A tyrosine on a strand of the ribonuclease P protein component from a Rhodobiaceae bacterium offered a binder both an aromatic ring and a hydroxyl group, in a site otherwise rich in lysine and arginine. A nanobody (VHH) directed at this site was varied in steps, each compared with the template, the best design up to that point. All structures and outcomes were computed, so gains and losses describe the quality of a predicted interface, untested by experiment.

Target sequence: MTTKQKEQKKTSKQQKIDKITKRSDYLRASKSKYSRSNSFIIQFYNRDDDLGPRYGVTATKKIGNAIKRNKAKRRIRNLVKDLLPKYGKNGYDYVFIAKENLINEDWEVLREESTSVLKDLKYE

Starting nanobody: EVQLQASGGGLVQAGGSLRLSCAASGSDVQFLIWAWYRQSPGKERELVAKSEQDSTYYADSVKGRFTISNDAAKNTVDLQMNSLKPEDTAVYYCNAEALLLLEGYVDEGDVWGQGTQVTVSS

A model of the two together, with the target as the first chain:
């Protein structure tokens, strides 16, 4: 393997997925296709480029106070780190919106739910 | 703040057609589910048609005669009503389930429009 290929594989195995940082990109994703599950809503937008998947994380107001919202965001970030390198599609932005169920769900159940959602996304 | 405005009601002869339209106003919102409900005097409000992305639902009493459609770019939902019957006479309401994108979180909304009267004469 070339040095560049090793670094790309190493980066991919380290699960480095870029974050969506601009509010305009969140707004763009909010007008795109989505899928709903018990624990979250996922919006996915086709950037129509060859760059890797990116992610954004937010939470519904009904989740509760800031401590609960931060817990939910942390759980989603861990799901993203685990799952998007394998199931994320190049050229796509993924925005996860945490719902109330996400906070208290068993981790392995949440992980399986998230895997199923990502595998079943109906792209264009 | 999200507001819905329904229009297109009126008086029509049996067998005729009407097109209801519902326009949403508001910024930084995603509409998940659009619905049309109707309510006749003395009866409970009933679901007529519902649209979520590529999925649609119709009440049995209107299936084949009514068509729900939406335009995500314009934030509108329409109800095309064909082969109207006197029993379709009701006040029609549009409804939307929406996500409002705020700083640092999302607020969920169940939004209703004002009703528009549809009257189908014999």
């Amino acid at each position: 393997m070339t040095t560049k290929q090793k670094e790309q594989k190493k980066t991919s195995k380290q699960q480095k997925i870029d974050k969506i940082t601009k509010r305009s990109d969140y707004l763009r994703a909010s007008k795109s296709k989505y899928s709903r599950s018990n624990s979250f809503i996922i919006q996915f937008y086709n950037r129509d480029d060859d760059l890797g998947p990116r992610y954004g994380v937010t939470a519904t107001k009904k989740i509760g106070n800031a401590i609960k919202r931060n817990k939910a965001k942390r759980r989603i970030r861990n799901l993203v780190k685990d799952l998007l390198p394998k199931y994320g599609k190049n050229g796509y932005d993924y925005v996860f919106i945490a719902k109330e169920n996400l906070i208290n769900e068993d981790w392995e159940v949440l992980r399986e739910e998230s895997t199923s959602v990502l595998k079943d996304l109906k792209y264009e | 703040e999200v507001q819905l405005q329904a229009s297109g009601g009126g008086l029509v002869q049996a067998g005729g057609s009407l097109r209801l339209s519902c326009a949403a106003s508001g910024s930084d919102v995603q509409f998940l589910i659009w619905a049309w409900y109707r309510q006749s005097p003395g009866k409970e409000r009933e679901l007529v048609a519902k649209s979520e992305q590529d999925s649609t639902y119709y009440a049995d009493s209107v299936k084949g005669r009514f068509t729900i459609s939406n335009d995500a770019a314009k934030n509108t939902v329409d109800l095309q009503m064909n082969s109207l019957k006197p029993e379709d006479t009701a006040v029609y309401y549009c409804n939307a389930e929406a996500l409002l994108l705020l700083e640092g979180y999302v607020d969920e909304g169940d939004v209703w429009g004002q009703g528009t009267q549809v009257t189908v004469s014999s």

Numbering runs sequentially along each chain rather than by an antibody scheme. Target residues are labelled as such, and all others belong to the nanobody.

The first step, Gln30Thr/Leu101Thr/Tyr105His, gave a predicted loss. In CDR1, Gln30 had hydrogen-bonded to target Gln43 and the backbone of target Ser30 and Ser32. In CDR3, Leu101 had packed against target Arg23, Tyr26 and Leu27, and Tyr105 against target Lys61. The variant could not be placed reliably. All three replacements were smaller and may have fallen short of their partners.

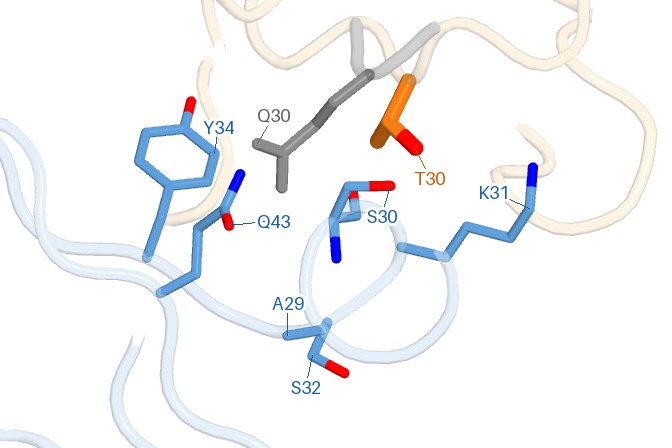
Gln30Thr laid onto the starting pose near target Ser30, Ser32 and Gln43, with the old side chain gray, the new one orange and target residues blue. Throughout, dashed lines are the polar contacts of just the one model drawn; the discussion ignores those that don't recur across predictions.

Gly104Leu, in CDR3, also led to a predicted loss. The glycine backbone had hydrogen-bonded to target Lys73, but with leucine no dependable pose emerged, leaving the cause unclear.

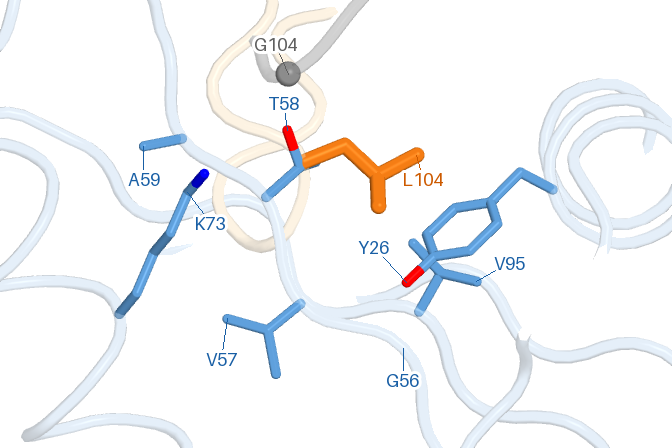
Gly104Leu laid onto the starting pose near target Tyr26, Thr58 and Lys73.

With Phe31Tyr/Leu32Ile/Val106Trp, the prediction was a loss. Phe31 had made no lasting contact, while Leu32 had packed on target Tyr34 and bonded to it through its backbone. Val106 had rested on target Thr58 and Ile97, pairing its backbone with that of target Ala59 and Lys61. The variant's placement was uncertain. Tryptophan may have been too bulky for such close pairing, though it was not tested alone.

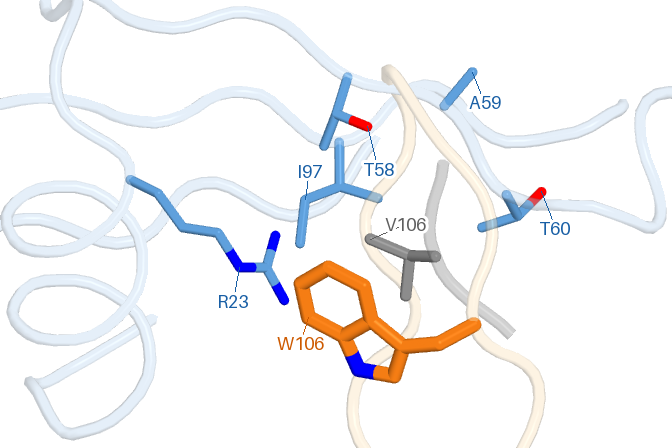
Val106Trp laid onto the starting pose near target Thr58, Ala59 and Ile97.

Ser27Lys/Phe31Val/Gly104Leu produced a large predicted gain and became the template. CDR1 positions 27 and 31 had no steady contact before or after. Leu104 gave up the bond to target Lys73 and only grazed target Thr58 and Arg69, while Leu101 shifted from target Tyr26 to target Ser30. These contacts did not explain the gain. Since Gly104Leu alone had been unfavorable, one or both CDR1 substitutions evidently mattered, perhaps by altering loop shape.

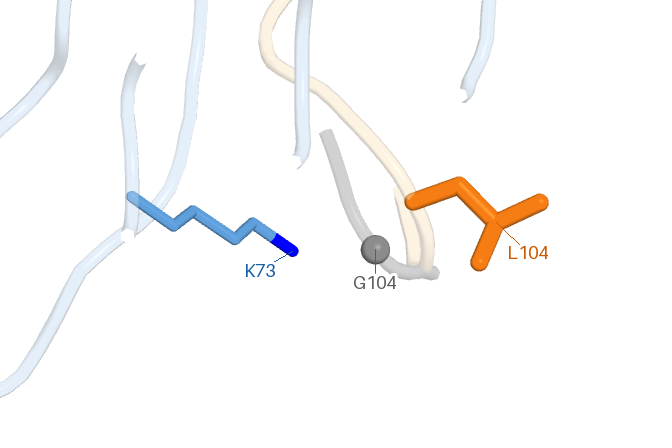
Gly104Leu beside target Lys73.

A large predicted loss followed Asp107Tyr/Glu108Gly. In CDR3, Asp107 had brushed target Lys61 and Glu108 had packed against target Thr60. The variant found no convincing pose. Removing two acids beside a lysine-rich stretch may have weakened electrostatic attraction, and glycine may have loosened the loop.

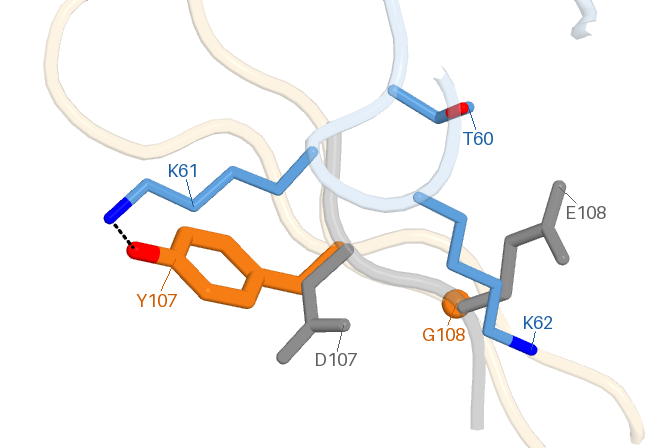
Asp107Tyr/Glu108Gly near target Thr60, Lys61 and Lys62.

Gln30Tyr on its own caused a large predicted loss. The glutamine had packed on target Ser30 and hydrogen-bonded to its backbone and to target Gln43, whereas the tyrosine variant could not be positioned with confidence. A slender amide that both donates and accepts hydrogen bonds probably fitted this polar spot as a rigid ring could not.

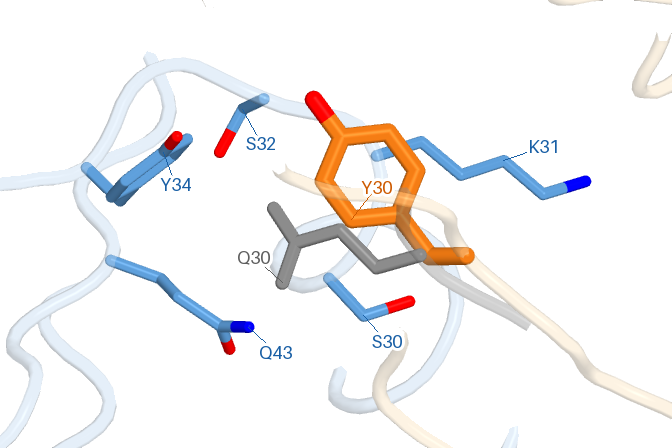
Gln30Tyr among target Ser30, Ser32, Tyr34 and Gln43.

Asp28Gly brought a predicted gain and was carried forward. This CDR1 aspartate had formed a salt bridge with target Arg23 and packed on target Leu27. Glycine only skimmed target Leu27 and Ser30, and Leu101 moved from target Ser30 back to target Tyr26. An exposed salt bridge often contributes little, and the flexibility of glycine may have let the loops settle better.

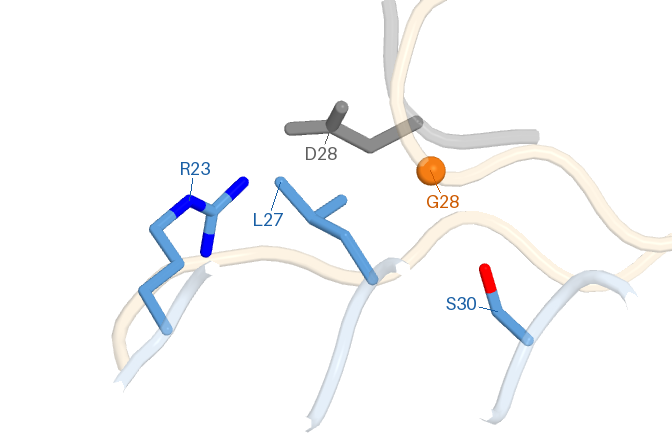
Asp28Gly near target Arg23, Leu27 and Ser30.

Leu101Asn resulted in a predicted loss. The backbone hydrogen bond to target Arg23 survived, and Leu102 added another, but asparagine lay against target Ser30 instead of target Tyr26 and Leu27. That nonpolar face of the helix was probably better covered by leucine than by a polar amide.

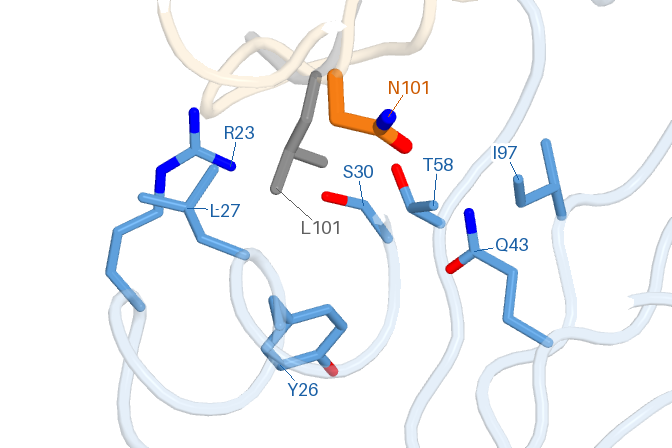
Leu101Asn near target Arg23, Tyr26, Leu27 and Ser30.

For Val106Pro/Asp107Glu, the predicted loss was large. Val106 had paired with the backbone of target Ala59 and Lys61 and packed on target Ile97, while Asp107 had lightly touched target Lys61. No trustworthy pose remained. Proline lacks the amide hydrogen needed for strand-like pairing, making it the likelier cause, although the glutamate could not be excluded.

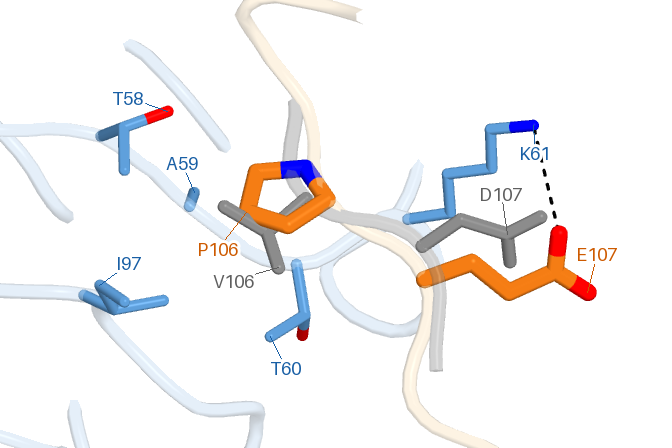
Val106Pro/Asp107Glu near target Ala59, Thr60, Lys61 and Ile97.

Leu101Phe/Leu102Gln/Tyr105Trp likewise gave a large predicted loss. Phe101 kept the backbone bond to target Arg23 but left target Tyr26 and Leu27 for target Ser30, Gln43 and Ile97. Gln102 gained a backbone bond to target Arg23, Trp105 still packed on target Lys61, and Val106 added packing on target Ala59. As with asparagine, departure of residue 101 from the nonpolar patch may have mattered, but the substitutions were confounded.

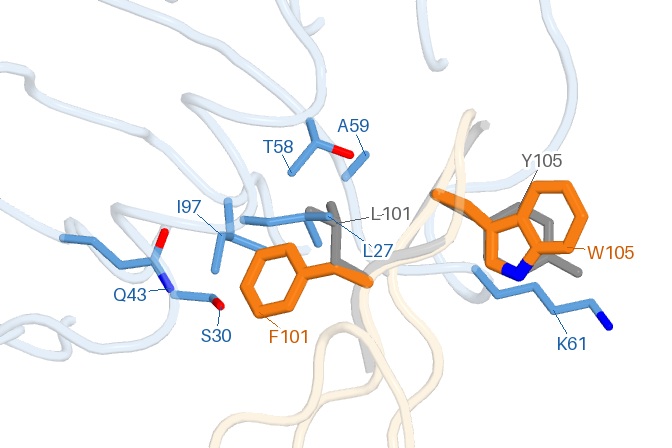
Leu101Phe/Tyr105Trp near target Leu27, Ser30, Gln43, Lys61 and Ile97.

Leu99Val, in CDR3, incurred a large predicted loss. Leucine had packed against target Ile41, which the shorter valine scarcely reached, and Glu52 in CDR2 lost its hydrogen bond to target Tyr34. Side-chain reach, and not merely hydrophobicity, appeared to count here.

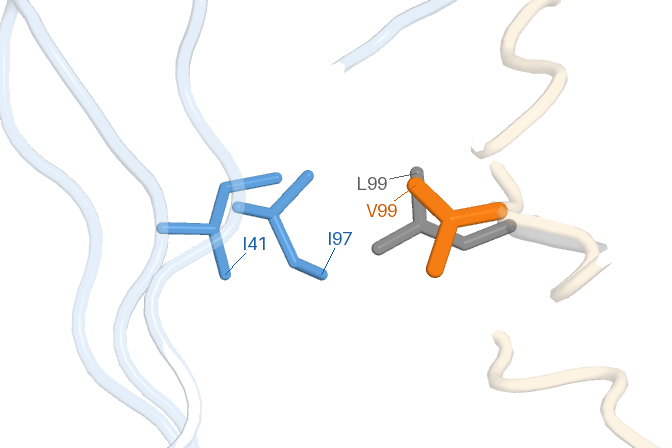
Leu99Val near target Ile41 and Ile97.

Leu102Gln alone left the prediction essentially unchanged, and the template was retained. Leucine had only glanced target Arg23, and glutamine formed a backbone hydrogen bond to it without evident benefit. This pointed to Leu101Phe, Tyr105Trp or both as the source of the loss in the earlier combination.

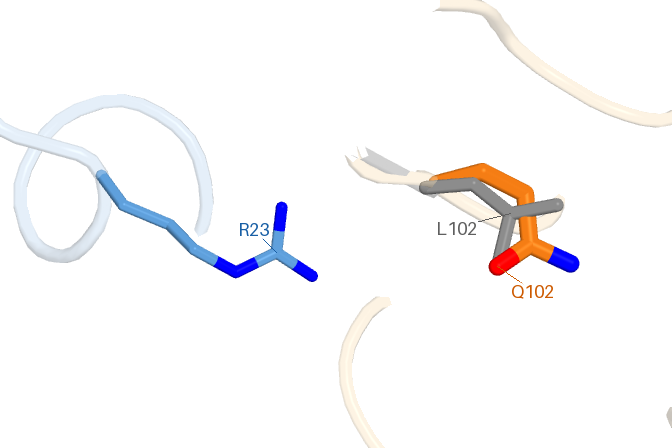
Leu102Gln beside target Arg23.

Val29Thr/Gly109Lys yielded a predicted gain and replaced the template. Val29, in CDR1, had faintly touched target Ser30 and Lys31, whereas threonine made no persistent contact. Nor did CDR3 position 109, before or after. Tyr105, however, now also packed against target Arg69. The benefit was presumably indirect and could not be assigned to either substitution.

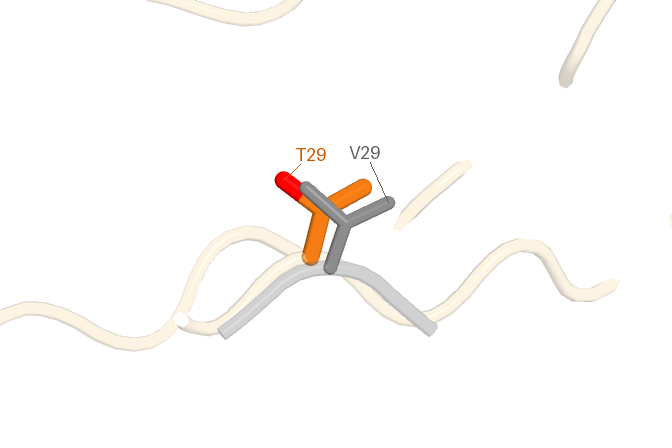
Val29Thr, with no target residue close enough to be drawn.

Leu102Ser/Tyr105Phe/Glu108Arg registered a large predicted loss. Ser102 made a backbone bond to target Arg23, and Phe105 kept target Lys61 but lost target Arg69. Where Glu108 had packed on target Thr60, arginine brought positive charge close to target Arg36 and Lys99. Leu32 and Glu97 gained contacts with target Arg36, while Glu52 stopped packing on target Tyr34. Charge repulsion was a plausible cause, though not an isolated one.

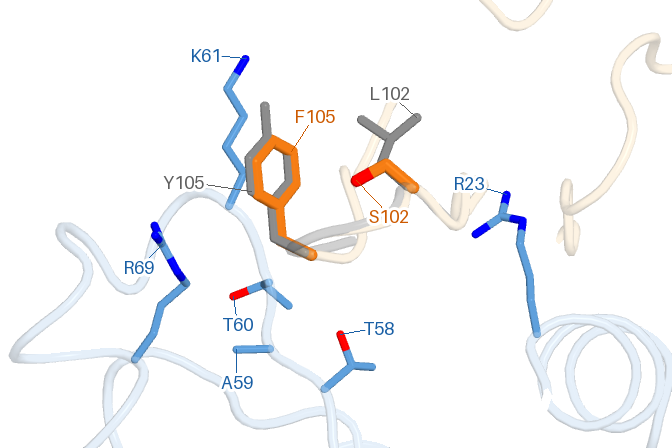
Tyr105Phe/Leu102Ser near target Arg23, Lys61 and Arg69.

Gly28Asp/Leu99Tyr/Val106Thr came out as a large predicted loss. Asp28 recovered its contacts with target Arg23 and Leu27, and Tyr99 still packed on target Ile41. Thr106 preserved the backbone pairing and added hydrogen bonds to target Thr58, and Glu97 formed a salt bridge with target Arg36. Gln30, however, lost its bond to the backbone of target Ser32. The added polar contacts were thus no guide to the outcome. Reversing the favorable Asp28Gly probably contributed, but the shares of the other substitutions were unresolved.

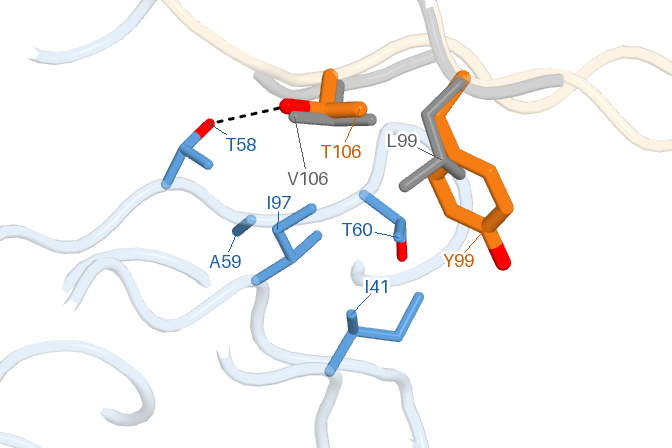
Val106Thr/Leu99Tyr near target Ile41, Thr58, Ala59 and Ile97.

The best design overall carried Ser27Lys/Asp28Gly/Val29Thr/Phe31Val/Gly104Leu/Gly109Lys. It represented a large predicted gain over the start, with a confidently modelled interface in which Lys27 packed against target Leu27.

Final nanobody: EVQLQASGGGLVQAGGSLRLSCAASGKGTQVLIWAWYRQSPGKERELVAKSEQDSTYYADSVKGRFTISNDAAKNTVDLQMNSLKPEDTAVYYCNAEALLLLELYVDEKDVWGQGTQVTVSS

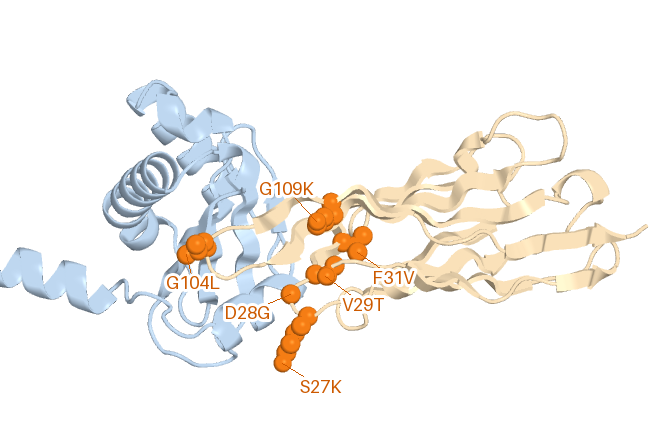
The whole final complex, with the target pale blue, the nanobody pale orange and side chains that differ from the start as orange spheres.

For this target, the predictions favored preserving the central contacts and varying their surroundings, especially in CDR1. Glutamine at position 30 suited the polar spot formed by target Ser30, Ser32 and Gln43. Leu32, Glu52 and Gln53 held target Tyr34 through packing and hydrogen bonds, with Glu52 also pairing with target Arg36, although none was varied alone. In CDR3, leucine was favored at 99 to reach target Ile41 and at 101 to cover target Tyr26 and Leu27. On evidence from combined substitutions only, the predictions also favored tyrosine at 105 against target Lys61 and Arg69, valine at 106 with its backbone free to pair with target Ala59 and Lys61, and acids at 107 and 108.

The predictions disfavored a bulky ring at 30, a shorter side chain at 99 and a polar one at 101 and, less certainly, proline or tryptophan at 106 and positive charge at 108. Glycine was preferred to a salt-bridging aspartate at 28, so even on this basic surface an extra ion pair or hydrogen bond did not by itself bring a predicted gain.